The target is shikimate kinase from Clostridium.

Target sequence: MLYVFMGPSCSGKSSTAKELKKLTDVQIYTGKDYLRMAKDESSAWGIFEEKLKEASSSKDLNSQSIVYIISEKKEISKLKLIDAITINFTADAEIIKSRFAQRMNGVLPKPVENMIEKQLTEWKDINAKLHVDTSNNNAKGIAQKVYDLALME

Starting binder, a 93-residue minibinder: MMEYFEKAMEILRKIARNEDYTKEDIMELMEYIIMIMVESYENIEEIEENKKLAKFLEFLSGEEFSVFFLLEDVLDDKEKARELAQFLLKQFE

The two are predicted to dock like this:
Amino acid sequence: MLYVFMGPSCSGKSSTAKELKKLTDVQIYTGKDYLRMAKDESSAWGIFEEKLKEASSSKDLNSQSIVYIISEKKEISKLKLIDAITINFTADAEIIKSRFAQRMNGVLPKPVENMIEKQLTEWKDINAKLHVDTSNNNAKGIAQKVYDLALME
Amino acid sequence: MMEYFEKAMEILRKIARNEDYTKEDIMELMEYIIMIMVESYENIEEIEENKKLAKFLEFLSGEEFSVFFLLEDVLDDKEKARELAQFLLKQFE
Repeated sequence: MLYVFMGPSCSGKSSTAKELKKLTDVQIYTGKDYLRMAKDESSAWGIFEEKLKEASSSKDLNSQSIVYIISEKKEISKLKLIDAITINFTADAEIIKSRFAQRMNGVLPKPVENMIEKQLTEWKDINAKLHVDTSNNNAKGIAQKVYDLALME
Repeated sequence: MMEYFEKAMEILRKIARNEDYTKEDIMELMEYIIMIMVESYENIEEIEENKKLAKFLEFLSGEEFSVFFLLEDVLDDKEKARELAQFLLKQFE
């Protein structure tokens, strides 16, 4: 099974993926982590894309399942021909900013604040099978919804 | 990988100090980051020998942080670039 978690940075994607890993056997990949799979970007993507296609072609939730986490809208185009359970994550802008600042010892640089606001706008209208709001820190409940959705496939 | 890391740090210091740098220097910084990530799977010993490099790689692998988005956003804004570079350098100390 392939899950794609998309949305702004600090929107609860990683926390929800960790809770989903408690419910079903998944491997979690984030952003450009695939670059570590080969000696050049094109080859690394080729290896990772094959893993994504293998996960996508299986309906067995406990065999080769992957959660791919993306925060940059342009990454969607790489996934255009790969079927997935897509989840679009959001939270209140102030909650996302607070989560980032907490990770960085209370520091929120202006460029990061601007990134968060741009990502909120860019992801707002992107279609997905499920749209979730993590402002209430309900990662466990959201992971259960994602798992239930995957069972209906 | 250490060579790319040293070049990346040099560019970040130039930006943080508001020294003479170009948009092309930021593009090179992004390329060095890609090369560091690509080489990290073969060069564990270099990572273990350099705590700053280890912190840098850990930061780049952060699931909720989009360093490439940030670097692209500041290509044409030197004030934002300086603030971002100062922030990044502080994380690796």

The structures and binding effects described here may be plausible, but all are computed and none is measured.

We begin with a variant carrying two swaps, D73G and E83R. In the starting binder, D73 on helix 5 forms a salt bridge with the target's K118. E83, on helix 6, lies against the target's P109, K110 and P111 and makes a hydrogen bond to the backbone of K110.

The pair is predicted to weaken binding, so the starting design remains the parent, the best design so far and the one we edit next. The variant cannot be placed on the target with confidence, which leaves its contacts unknown. Glycine gives up the salt bridge and tends to loosen a helix, while arginine brings positive charge near a target lysine. Either could be responsible.

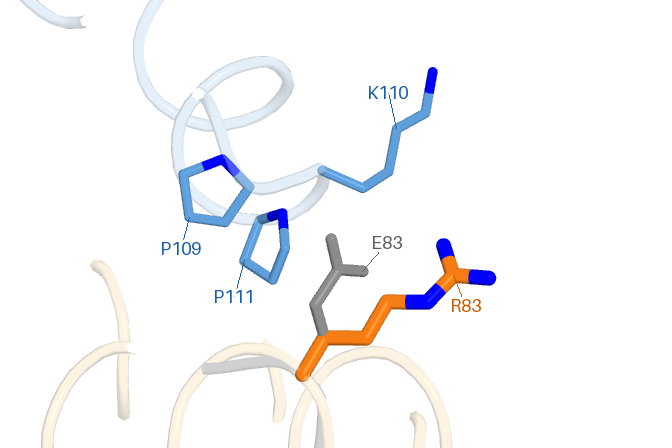
E83R beside the target's P109, K110 and P111, with the variant laid onto the parent's pose; in the close-ups the old side chain is gray, the new one orange and the target's residues blue. Only one of the repeated predictions is pictured each time, with dashes for its possible hydrogen bonds; the text goes by what most predictions agree on, which may be fewer bonds.

Now take F87Y, also on helix 6. The parent's phenylalanine rests on a nonpolar patch of the target made of F100, M104, V107 and P109.

This variant ranks lower and is dropped. It has no reliable pose, but the chemistry suggests a reason. Tyrosine differs only by a hydroxyl group, which needs both room and a hydrogen-bonding partner, and a snug, greasy site may offer neither.

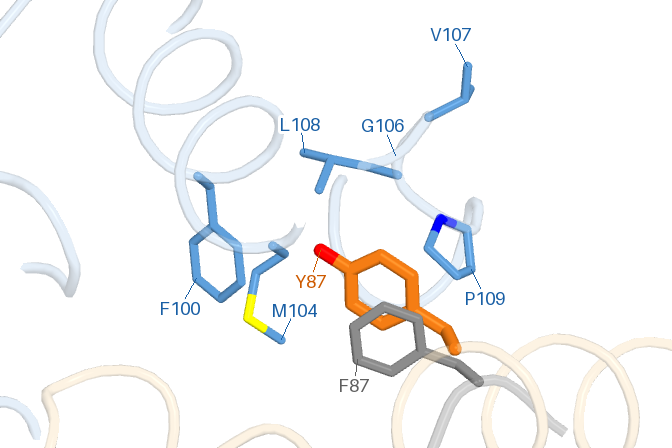
F87Y among the target's F100, M104 and G106 through P109.

The next variant combines E63L with D73H. The binder's E63 sits in the loop just before helix 5, where it hydrogen-bonds to the target's S14 and touches T30. D73, as we saw, pairs with the target's K118.

Predicted affinity falls, and we keep the parent. How this variant would sit on the target is uncertain. Leucine's side chain cannot accept a hydrogen bond, and histidine cannot supply the negative charge that suits a lysine. Both changes remove a polar interaction, so we cannot say which matters more.

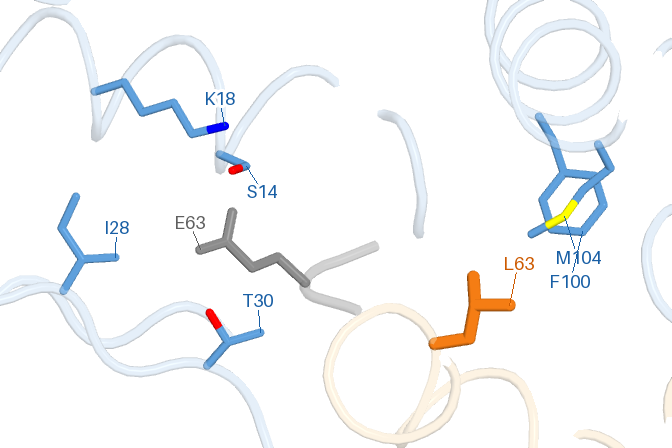
E63L on the parent's pose, with target residues including S14, K18 and T30.

Here is E63K, made together with F69L. Again we replace the glutamate that bonds to the target's S14. The binder's F69, on helix 5, packs against the target's E72, M115, K118 and Q119, and its backbone hydrogen-bonds to that E72.

Together these swaps are predicted to be harmful, and neither is kept. No dependable pose emerges. Lysine reverses the charge near a part of the target that carries K13 and R103, and leucine offers less surface than an aromatic ring. Both variants that replace E63 have lost ground, which hints that the glutamate matters, although each carries a second swap.

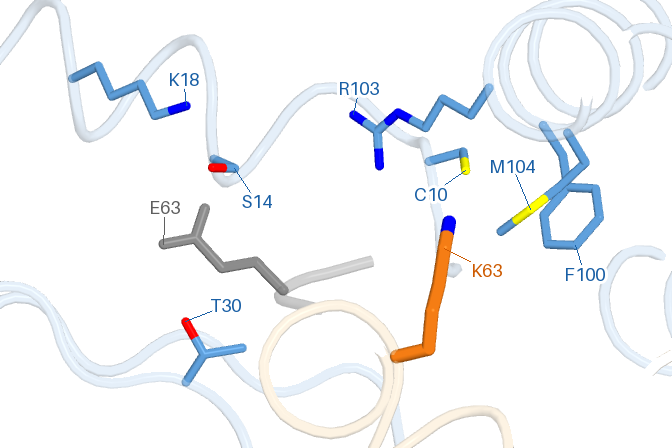
E63K on the parent's pose, with target residues including C10, S14, T30 and R103.

Let us move to helix 2 and Y41I. The binder's tyrosine here leans on the target's R36.

The swap is predicted to be tolerated, with no clear gain, and the parent stays. Isoleucine only grazes R36. Since most of that contact can go at no apparent cost, the aromatic ring probably contributes little.

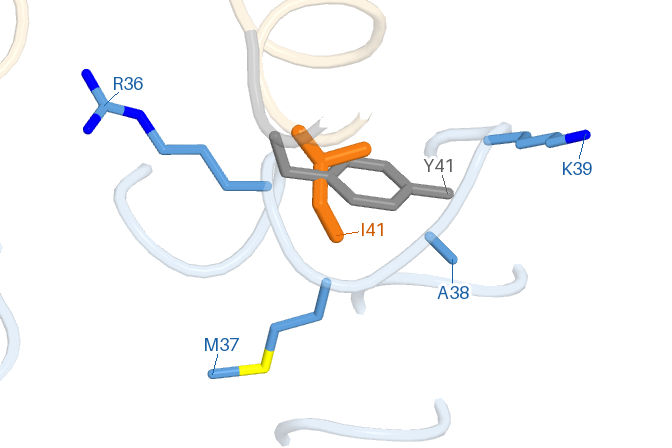
Y41I next to the target's R36, M37, A38 and K39.

E64Q takes us to the start of helix 5. The binder's E64 hydrogen-bonds to the backbone of the target's C10, S11 and S14, and lies against C10 and R103. Its own backbone bonds to the target's S9.

The variant ranks about level with the parent and is not adopted. Glutamine keeps the shape of glutamate and can still accept hydrogen bonds, which may be enough here. But the modelled pose is unreliable, so we cannot tell whether those bonds survive, and this is weak evidence that the charge is dispensable.

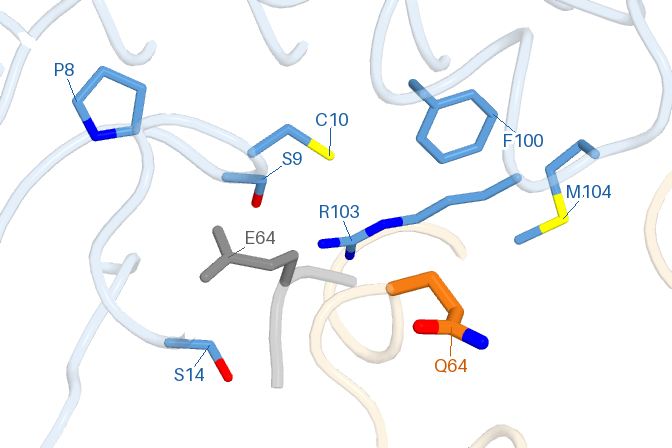
E64Q on the parent's pose, with target residues including S9, C10, S14 and R103.

We return to helix 2 with Y41E, again replacing the tyrosine that rests on the target's R36.

This swap is predicted to strengthen binding, and the variant becomes the parent. The glutamate itself hardly reaches R36. Elsewhere, the binder's E63 gains a hydrogen bond to the backbone of the target's S14, and E64 now packs against the target's F100 and M104. Meanwhile the binder's M37 loses touch with the target's K32 and L35, and its V38 leaves L35.

Isoleucine made equally little contact and brought no gain, so charge is the likelier explanation. An acid may suit the neighborhood of the target's R36 and K39 even without a close pairing, and the small shift of the binder may also help.

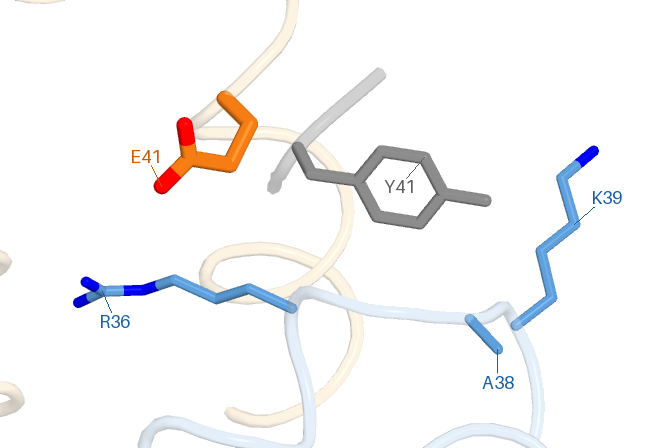
Y41E with the target's R36, A38 and K39.

One turn back along the same helix, we try M37I. In the current parent, the binder's M37 lies against the target's R36.

Predicted affinity is essentially unchanged, so methionine stays. The isoleucine contacts the target's L35 instead, and the binder's E63 picks up a contact with the target's S9. It looks as though one modest packing contact has been traded for another of similar worth.

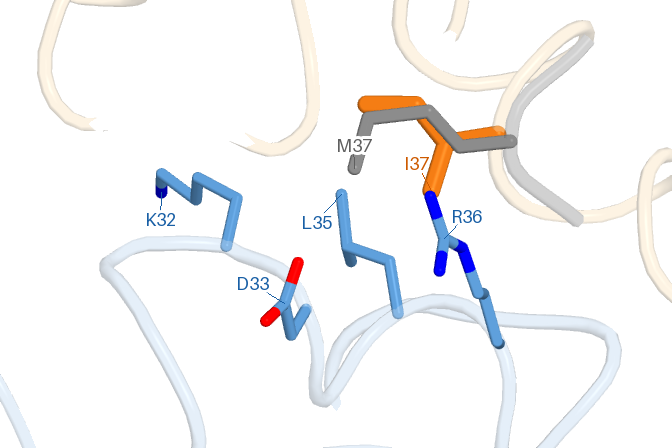
M37I near the target's K32, D33, L35 and R36.

Next comes K80Q, on helix 6, where the binder's lysine touches the target's P111.

The variant ranks higher, and we carry Q80 forward. Glutamine touches P111 just as lysine did, while over on helix 2 the binder's E41 now forms a salt bridge with the target's R36. The local contacts do not explain the gain. One possibility is that removing a positive charge helps near the target's K110.

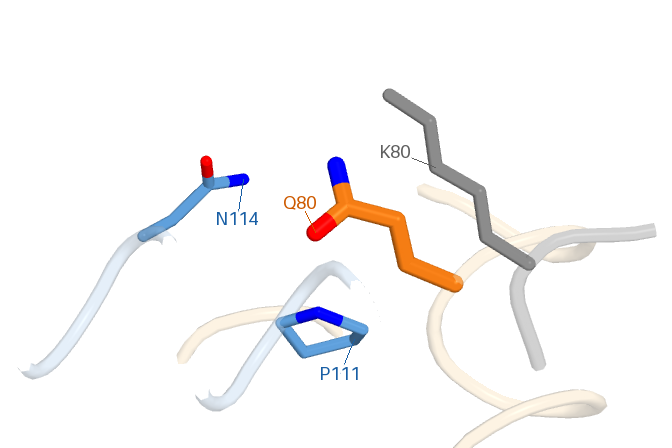
K80Q beside the target's P111 and N114.

A turn further along helix 6 is L84N. In this parent the leucine only brushes the target's P111 and V112.

The swap is predicted to be severely damaging and is discarded. The variant has no trustworthy pose, and such light contact hardly accounts for so large a loss. The leucine may help hold the binder's helices together, or shield the nonpolar patch beside its F87. Asparagine, being polar and poorly suited to helices, would do either job badly. A residue can matter far more than its direct contacts suggest.

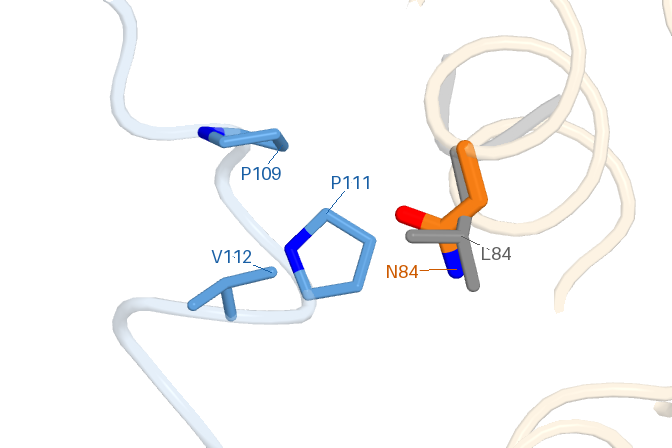
L84N on the parent's pose, with the target's P109, P111 and V112.

Now consider two swaps on helix 2, I34K and V38F. The binder's I34 packs against the target's L35 and K39, and its V38 against the target's R36.

Predicted affinity rises sharply, and both swaps pass into the new parent. K34 keeps the contact with L35 and adds a salt bridge to the target's E41. F38 spreads across the target's M37, A38 and K39. Further away, the backbone of the binder's E63 bonds to the target's S9 and its S66 bonds to the target's E72, while its F69 loses contact with the target's K32.

Lysine seems well suited here because its long carbon chain can pack like a nonpolar residue while its tip reaches an acid. Phenylalanine probably covers surface that valine is too short to reach. Since the two arrive together, the credit belongs to the pair.

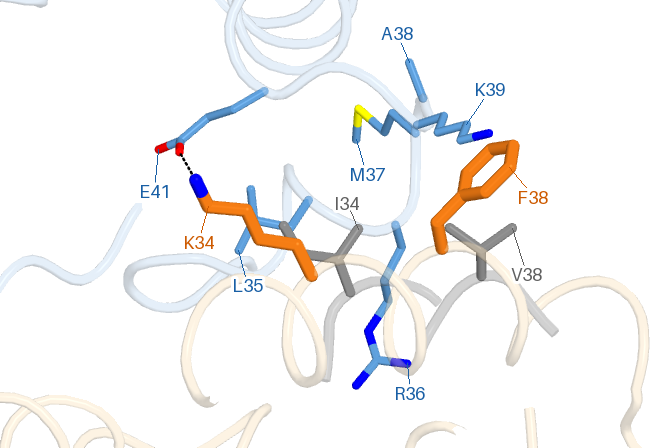
I34K and V38F with the target's L35 through K39 and E41.

With E10K we go to helix 1, where the binder's glutamate has no lasting contact with the target.

This is predicted to be harmless but no improvement, and the parent is unchanged. The lysine finds no steady partner either. The position is probably too far from the target for even a charge reversal to register.

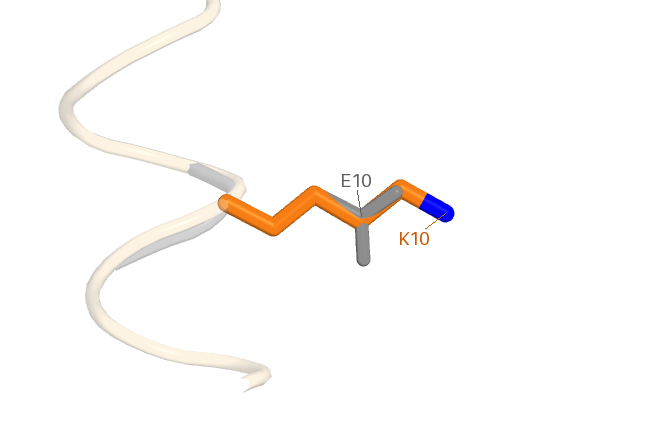
E10K, with no target residue close enough to be drawn.

Another variant pairs E41D with Q91R. The binder's E41 now rests against the target's R36. Q91, near the end of helix 6, packs on the target's M104 and hydrogen-bonds to its backbone.

The combination is predicted to be advantageous and becomes the parent. D41 keeps the negative charge but scarcely touches R36. R91 still lies on M104, and its hydrogen bond moves to the backbone of the target's R103. The binder's E63 also settles differently, giving up a hydrogen bond to the target's S71 while gaining bonds to the backbone of C10 and S14 and a contact with K13.

Arginine's reach and its ability to donate to a backbone carbonyl may suit this edge of the interface, and aspartate fits the idea that position 41 needs charge more than packing. Neither swap is tested alone, however.

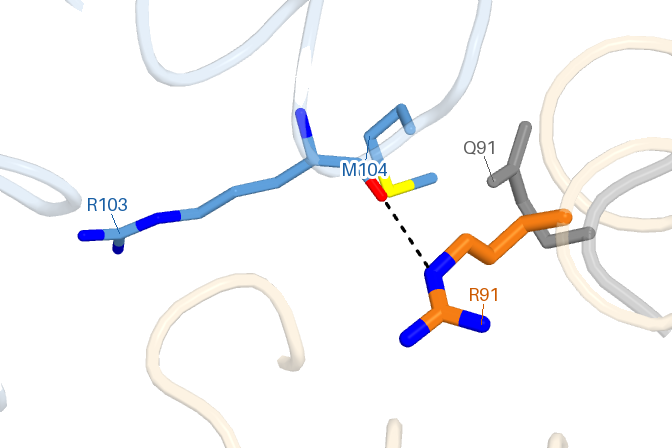
Q91R with the target's R103 and M104.

Back on helix 2, E39D shortens a binder glutamate that makes no persistent contact with the target.

The ranking barely moves, so we keep E39. Aspartate makes no steady contact either, and with the same charge and no partner to lose, it presumably changes little.

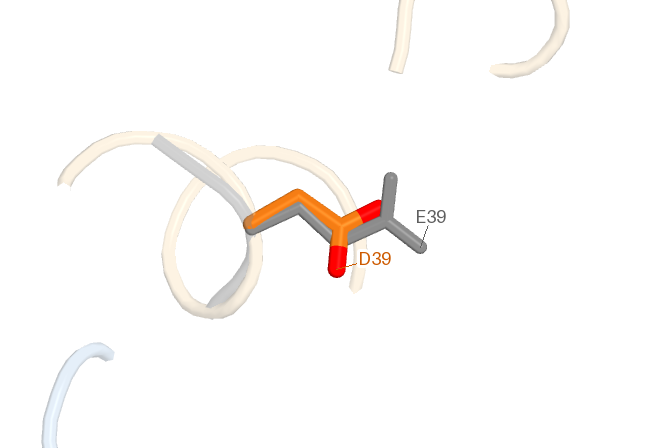
E39D, with no target residue near enough to be shown.

On helix 5 we try F65D. In this parent the phenylalanine lies against the target's K32.

The swap is predicted to weaken binding and is set aside. One might expect an aspartate to pair with the lysine, but it barely reaches it. The binder's F69 comes into contact with K32, while its E63 loses a salt bridge to the target's R103 and its V74 leaves the target's P111. The ring probably packs along the lysine's carbon chain and helps seat helix 5, a role a short acid cannot fill.

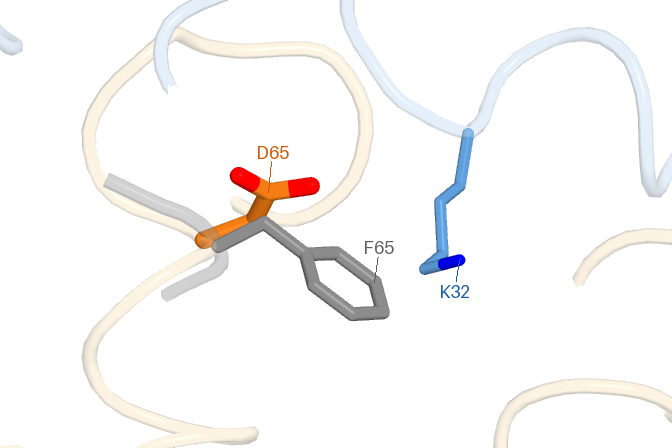
F65D next to the target's K32.

The best design overall is therefore the one that came from E41D and Q91R. Relative to the start it carries I34K, V38F, Y41D, K80Q and Q91R. It ranks far higher than the starting binder, and its interface is predicted with confidence.

Final sequence: MMEYFEKAMEILRKIARNEDYTKEDIMELMEYIKMIMFESDENIEEIEENKKLAKFLEFLSGEEFSVFFLLEDVLDDKEQARELAQFLLKRFE

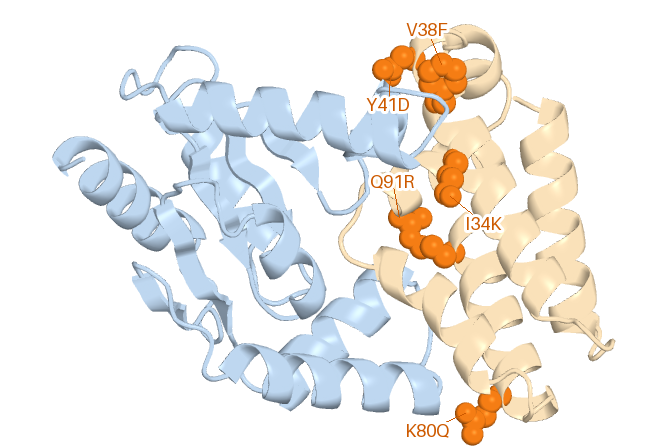
The whole final complex, with the target in pale blue, the binder in pale orange and the side chains that differ from the start as orange spheres.

So what does this target want? The predictions favor a nonpolar face, built from the binder's F59, V67, L70, V74, L84 and F87, against the target's F100, M104, L108, P109, P111, V112 and M115. Leucine at 84 and phenylalanine at 87 are the tested members, and polar groups there are best avoided, even a single hydroxyl. At the edges of this face, the predictions favor neutral glutamine over lysine at 80, and a design with arginine at 91 reaching the target's backbone.

Beside that face, they favor keeping glutamate at binder position 63, where it bonds to the target's S9, C10 and S14 and forms salt bridges with K13 and R103. E64 also pairs with R103, though glutamine may be tolerated. S66 supplies a hydrogen bond to the target's E72, and position 65 does better with a ring against K32 than with a short acid. The paired swaps that remove the binder's E63, F69, D73 or E83 all rank lower, so those residues are safer left alone, although their separate roles are unresolved.

On helix 2, the largest predicted gain comes from lysine at 34, reaching the target's E41, together with phenylalanine at 38, covering the target's M37 through K39. An acid is favored at binder position 41, near the target's R36, while position 37 accepts either methionine or isoleucine. The swaps tried at binder positions 10 and 39, which have no steady target partner, offer no predicted benefit.